Designing a minibinder against HypA

The site on the bacterial hydrogenase maturation factor HypA posed a familiar chemical problem: greasy side chains lay among charged groups and exposed backbone. A binder had to cover the first without stranding the others away from water.

The target sequence: MHEFSVVKSLVERVCDELSKQGYARACAVRVRRSSAFSEQALREAFRALTRGTPLQDAELLVETTEHLARCSCGAEHVVHSDDLVGHMFVCPACGAVMEIDEHGDLWLLEVEVEEPGS

The starting binder, 82 residues long: GILFEYVLDVDGDEYEYLRIEATIKGVEVKLEGYFIISEDGKRSDNDEAIKLYTQTKKVPNEKIAEQLYEKLIEYYERRYLN

Co-folded model of the target and the binder:
């Protein structure tokens, strides 16, 4: 799973639905990200992928989670996005490098729109 | 250096790439991601590159830095080349 491809797919789906419903733009998009996505990477991808689309001015609202990681050394850690480089966590107890992998994806929770002019 | 360039989409003569650059310097590992739009048949000087992220980690020693760097290579090969 590629975080950039996931965001691109989400943007395309939202844009398609806006077009089908006759909306010119969205005001906000609410998503939930797994701990495998850094919030910064998600926001940068969204900004880049929405340029020139009905979503370009939408506010991205991001819900986050924490992930419990268990190292082979026996230590347990609460993993935050700032602890990762490229989805990798370095165990502070033993130095083992762990990939933080979830089966979960980026979740589209809500799209806020305004009706075309009144 | 550049680890990977991966074609995300092709629309007519327009190509969208993901470029992943990773560097290791002593105990520091840096990962950079770029989104690039390139036109077929154009020189790269017309390419538009947007930096998506920069992630940097200093680790306790160079052996751990090397392990982190190798894991990044393995991850991106698995996720983007397969």
């Amino acid at each position: 799973m590629h975080e950039f491809s996931v965001v691109k797919s989400l943007v395309e789906r939202v844009c398609d639905e806006l077009s089908k419903q006759g909306y010119a733009r969205a005001c906000a998009v609410r998503v939930r990200r797994s701990s495998a996505f850094s919030e910064q990477a998600l926001r940068e991808a969204f900004r880049a992928l929405t340029r020139g689309t009905p979503l370009q001015d939408a506010e991205l609202l991001v819900e986050t989670t924490e992930h419990l990681a268990r190292c082979s050394c026996g230590a347990e850690h609460v993993v935050h996005s700032d602890d990762l480089v490229g989805h990798m966590f370095v165990c502070p107890a033993c130095g083992a490098v762990m990939e933080i992998d979830e089966h979960g994806d980026l979740w589209l929770l809500e799209v806020e729109v305004e009706e075309p002019g009144s | 250096g550049i680890l990977f360039e991966y074609v995300l989409d092709v629309d007519g003569d327009e190509y969208e790439y993901l470029r992943i650059e990773a560097t290791i310097k002593g105990v520091e590992v840096k990962l950079e991601g770029y989104f690039i739009i390139s036109e077929d048949g154009k020189r790269s000087d017309n390419d538009e590159a947007i930096k998506l992220y920069t992630q940097t980690k200093k680790v306790p020693n160079e052996k751990i830095a090397e392990q982190l760097y190798e894991k990044l290579i393995e991850y991106y090969e698995r996720r983007y080349l397969n």

In the starting model, the binder's strands met target F4, A41 and A48, while its helix lay across target M88 and V97. Every structure and every change in binding was predicted by computation, and none was confirmed by measurement. Each variant was built on and compared with the parent sequence, meaning the best design up to that point.

1. The binder received F to K at position 35 and A to V at position 49. Its F35 had rested on target F4, while A49 had no steady contact. The prediction: a better binder, which became the parent sequence. K35 formed a salt bridge with target E44, though it also sat near the like-charged R47, and V49 made no contact. The pose shifted, bringing binder Y6 onto target F4 and binder D9 and V10 to target R51. The new charge pairing may have helped, but neither mutation was tested alone.

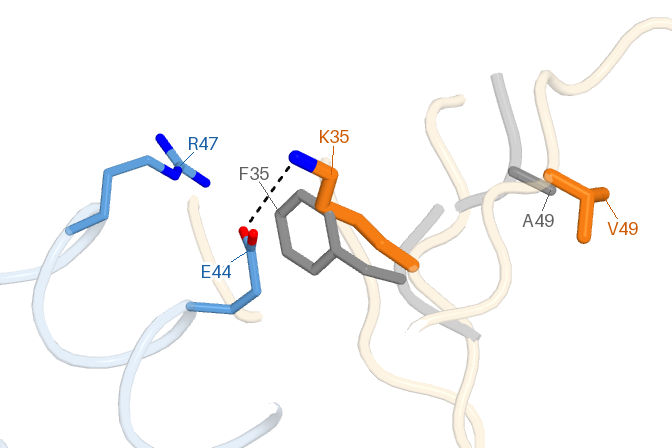
F to K at position 35 and A to V at position 49, with target E44 and R47; old side chains are gray, new ones orange and target residues blue. In every panel, a dashed line is a polar contact in that particular model; the text counts only contacts that most of the models share.

2. The mutation was T to D at position 54, on the binder's fourth strand, where threonine had no steady target contact. With it, predicted binding weakened sharply. No reliable pose emerged, and the contacts offered no explanation.

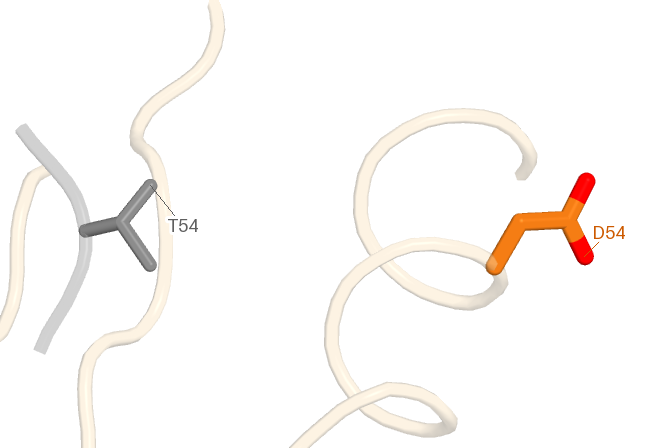
T to D at position 54, with no target residue close enough to draw.

3. Next door, Y to L at position 53 replaced a ring that lay against target S38 and Q40. With leucine swapped in, the design ended up a far weaker binder in the model, which could not place it with confidence. The broad tyrosine ring probably covered this surface in a way a branched aliphatic side chain could not.

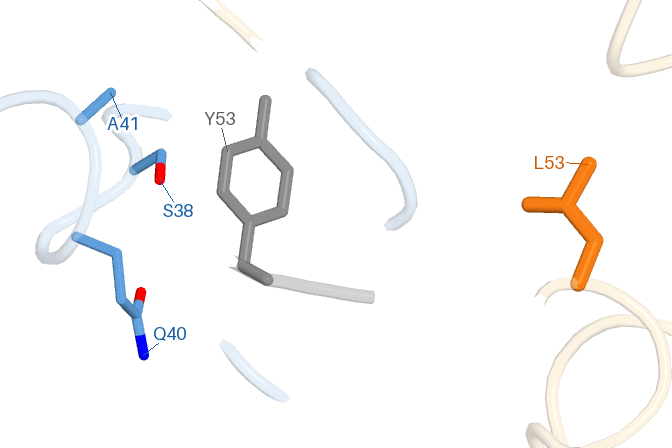
Y to L at position 53, with target S38, Q40 and A41.

4. On the first strand, L to Y at position 8 altered a residue nestled against target F4, E44, A45 and A48. The computed result: a worse binder. Y8 only grazed target M1 and H2, and the pose moved, undoing the binder's links to R51. The larger ring may not have fitted where leucine had sat.

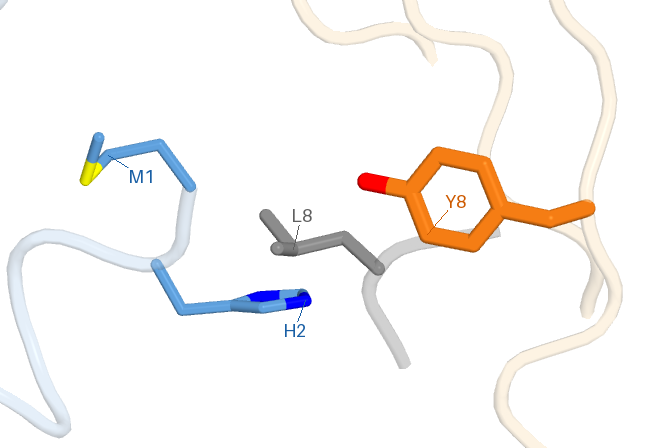
L to Y at position 8, with target M1 and H2.

5. This variant combined Y to F at position 6, L to G at position 72, Y to K at position 75 and R to Y at position 78. Binder Y6 had touched target H2 and F4. On the helix, L72 had covered target V85 and M88, Y75 had hydrogen-bonded to H87 and touched M88 and E99, and R78 had paired with E99. With these mutations, predicted binding fell steeply, and no trustworthy pose remained. Stripping the helix of both nonpolar cover and a salt bridge was a plausible cause, though no single mutation could be blamed.

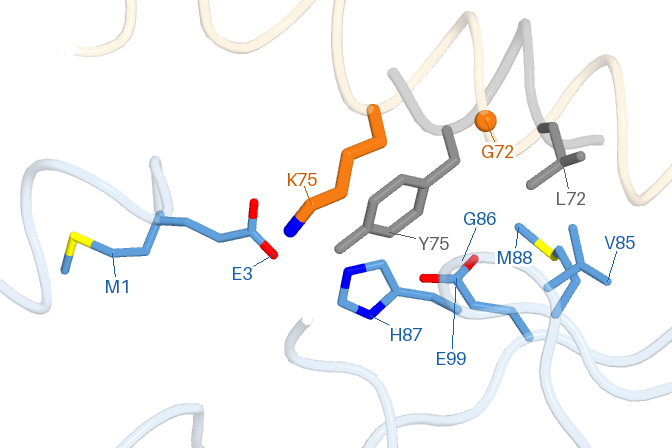
Y to K at position 75 and L to G at position 72, with target residues including V85, H87, M88 and E99.

6. G to K at position 33 came with R to Y at position 43 and T to D at position 54. None of the old residues had a steady target contact. The design ended up a stronger binder by prediction and became the parent sequence. In a shifted pose, K33 formed a salt bridge with target E3 and a hydrogen bond to the backbone of A36. D54 bonded through its own backbone to target S38, while Y43 stayed clear. Binder K35 and I50 now met target F4, which Y6 and L8 had left. The same aspartate had fared badly alone, so its effect apparently depended on the accompanying mutations.

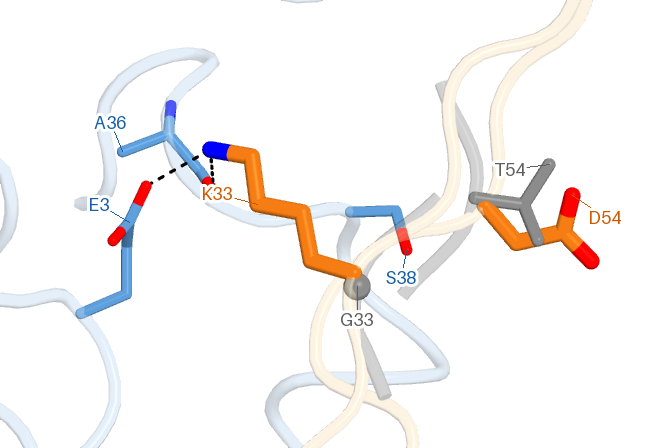
G to K at position 33 and T to D at position 54, with target E3, A36 and S38.

7. I to E at position 50 changed a fourth-strand residue that sat against target F4, A45 and A48. The prediction: a much worse binder, with no dependable pose. A carboxylate pressed against these nonpolar residues would probably have given up water without gaining a partner.

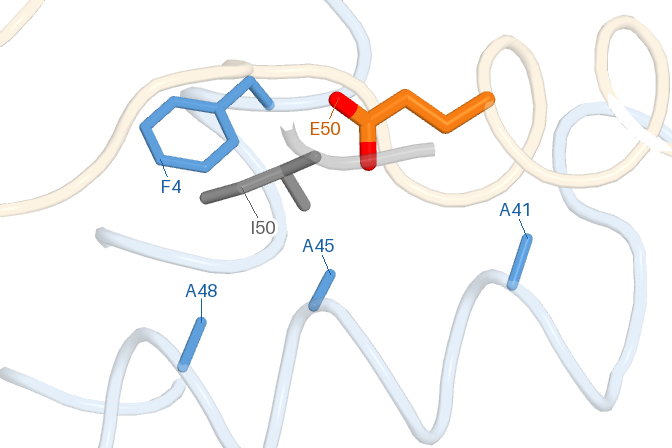
I to E at position 50, with target F4, A41, A45 and A48.

8. The mutations were A to V at position 22, K to L at position 35, D to S at position 54 and R to E at position 79. Binder A22 had no steady contact, K35 touched target F4, and D54 bonded to S38. R79, on the helix, paired with target E3 and D105 and hydrogen-bonded to the M1 backbone. With this set, modelled binding weakened. L35 still reached F4, but V22 and S54 held no contact, and E79 merely brushed M1. Reversing a charge beside two target acids was a likely contributor, though it was not isolated.

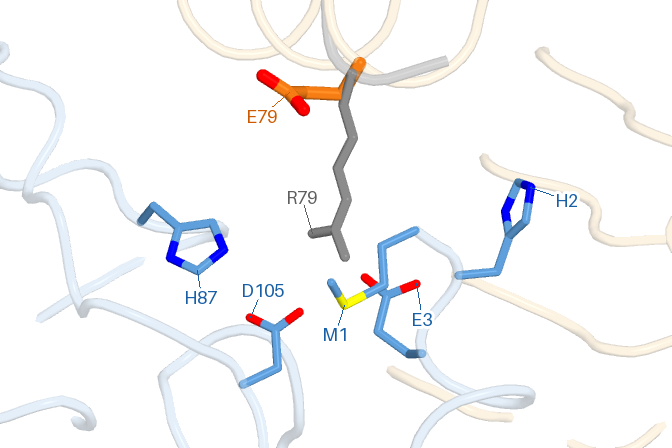
R to E at position 79, with target residues including M1, E3 and D105.

9. The fourth strand took I to Q at position 50, L to A at position 52 and Y to N at position 53. Binder I50 had covered target F4, A45 and A48, and L52 had touched E3 and F4. Y53 had spanned target A36, F37 and S38 and bonded to the G86 backbone. The design came out a weaker binder in the calculation. Q50 hardly reached F4, A52 kept only E3, and N53 bonded to the backbone of S35 and A36. The new hydrogen bonds apparently did not repay the lost packing.

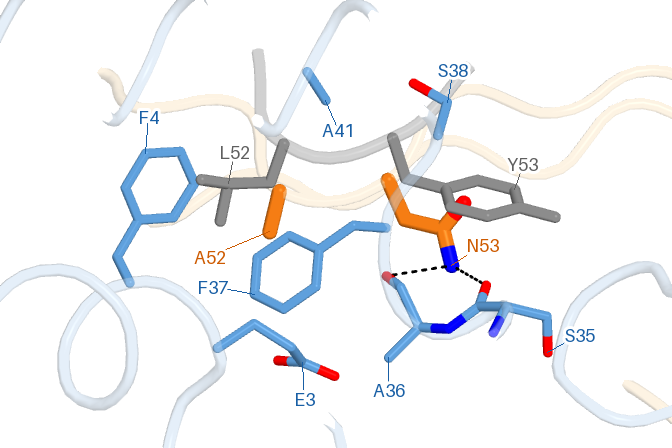
Y to N at position 53 and L to A at position 52, with target residues including E3, F4, S35 and A36.

10. L to R at position 18 affected a second-strand residue that only skimmed target H2 and E3. The computed outcome: a far worse binder. R18 found no steady partner, and the pose shifted, separating binder K33 from target E3 and binder I50 from target F4. Leucine may have supported the binder's own structure, since its faint target contacts did not explain so large a loss.

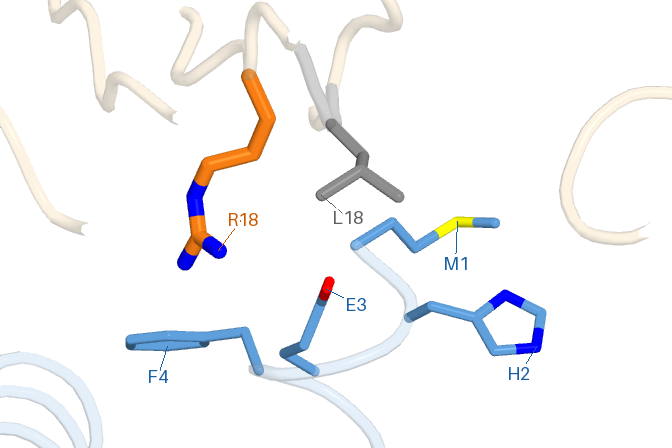
L to R at position 18, with target M1, H2, E3 and F4.

11. L to F at position 8 was paired with Y to V at position 53. Binder L8 had touched target H2, and Y53 had lain across A36 to S38 while bonding to G86. With the pair, predicted binding declined. F8 kept H2, but V53 made only glancing contacts, and the hydrogen bonds from binder K33 and D54 disappeared. This fitted a need for a large ring at position 53, although F8 may have contributed.

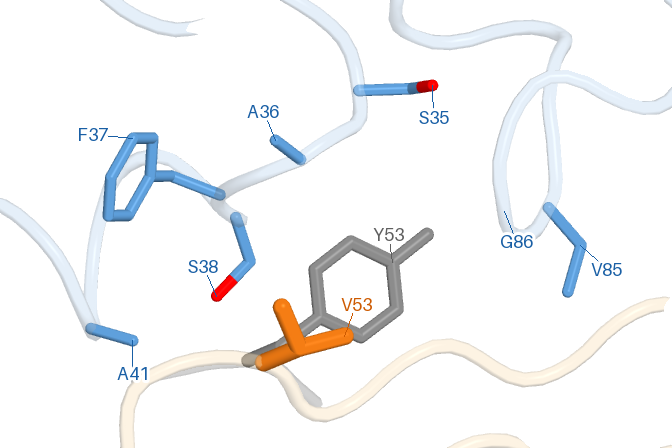
Y to V at position 53, with target residues including A36, F37, S38 and G86.

12. T to D at position 23 changed a second-strand residue with no steady target contact. With aspartate swapped in, the design was predicted to be a stronger binder and became the parent sequence. D23 made no contact either. Binder E16 and K33 gained contacts with target M1, while R79 lost its hydrogen bond there. Any benefit was presumably indirect.

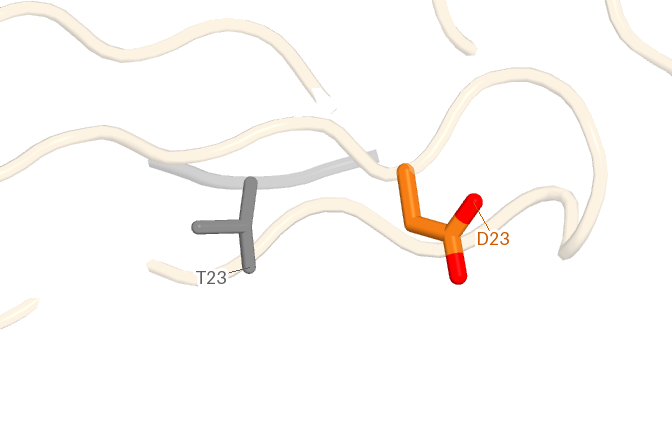
T to D at position 23, with no target residue near enough to show.

13. This variant carried I to E at position 2, P to K at position 60 and R to E at position 79. The first two were loop positions without steady contacts, whereas R79 paired with target E3 and D105. The prediction: a far worse binder. None of the new residues engaged the target, and binder Y53 lost target S38 and V85. Repulsion between E79 and the target's acids was again a suspect, but again one of several.

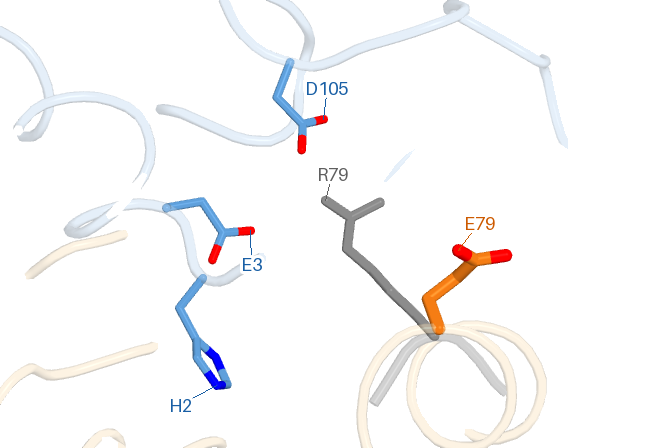
R to E at position 79, with target H2, E3 and D105.

14. V to L at position 27 accompanied Q to G at position 55. Binder V27 had no steady contact, and Q55 leaned on target S38. With both mutations, modelled binding held about steady, and the parent sequence was kept. L27 stayed clear and G55 just brushed target V85. New contacts from binder L52 and Y53 may have offset the missing glutamine.

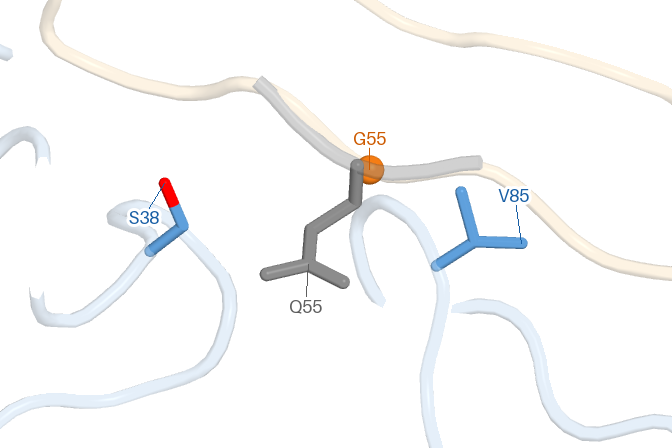
Q to G at position 55, with target S38 and V85.

15. V to L at position 27 and Q to G at position 55 returned, joined by F to L at position 4 and P to K at position 60. Of the old binder residues, only Q55 had a steady contact, with target S38. The design ended up a stronger predicted binder and became the parent sequence. K60 hydrogen-bonded to the backbone of target P92 and A93, and binder K57 reached target V90. G55 grazed V85, while L4 and L27 made no contact. Since the returning pair had been neutral, the gain probably involved L4 or K60. Lysine suited backbone carbonyls, but it had made no such bonds in variant 13.

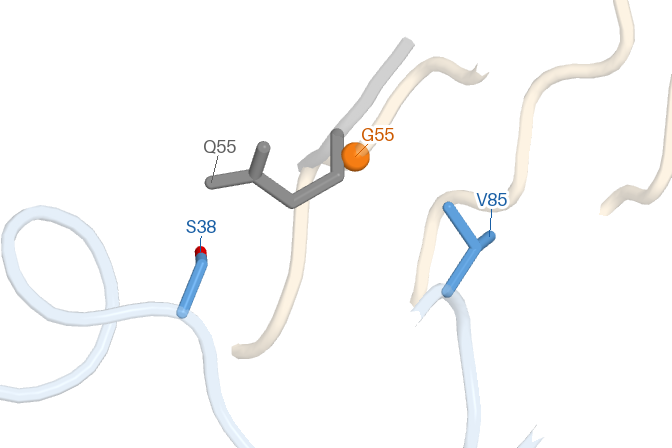
Q to G at position 55, shown beside target S38 and V85.

16. The mutations were K to Y at position 51 and R to Y at position 79. Binder K51 had lightly touched target A41 and A45, and R79 had paired with E3 and D105. The computed result: essentially no change in binding, so the parent sequence stayed. Both tyrosines made only light contacts, while binder L52 gained a backbone hydrogen bond to target S38. The salt bridges at position 79 thus seemed dispensable in this setting, suggesting that avoiding a negative charge mattered more.

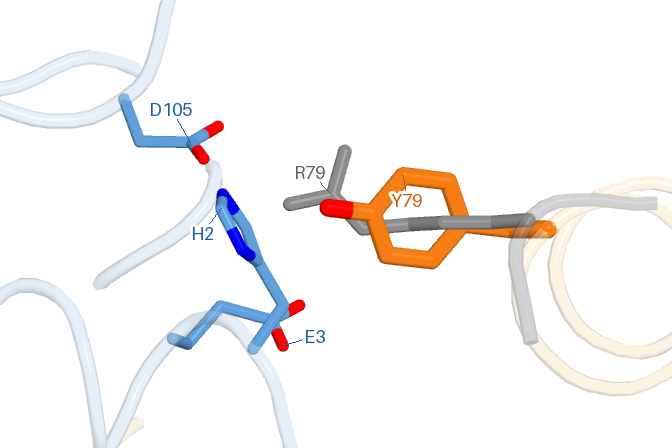
R to Y at position 79, with target H2, E3 and D105.

The best design overall was variant 15, which was predicted to bind far better than the start and had a confidently modelled interface. It carried the mutations of variants 1, 6, 12 and 15.

Its sequence: GILLEYVLDVDGDEYEYLRIEADIKGLEVKLEKYKIISEDGKYSDNDEVIKLYDGTKKVKNEKIAEQLYEKLIEYYERRYLN

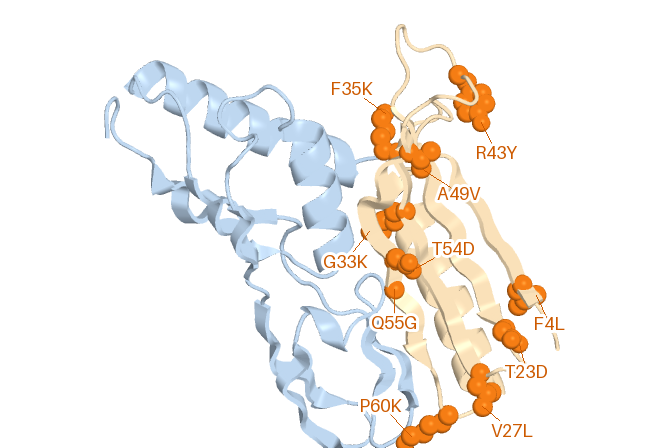
The whole final complex, with the target pale blue, the binder pale orange and side chains that differed from the start as orange spheres.

The predictions favored a binder whose fourth strand offered nonpolar side chains at positions 50 and 52, against target A45, A48 and F4, and a tyrosine at 53, spanning target S35 to S38 and bonding to G86. On the helix, they favored keeping L68, L72 and Y75 over the surface around target M88, with R78 facing target E99, though these were never tested singly. Lysines at binder positions 33 and 60, reaching target E3 and the P92 and A93 backbone, accompanied predicted gains. The choices to avoid were charged or polar residues at 50, smaller side chains at 53, aromatic rings at 8, arginine at 18 and, probably, glutamate at 79 beside the target's acids.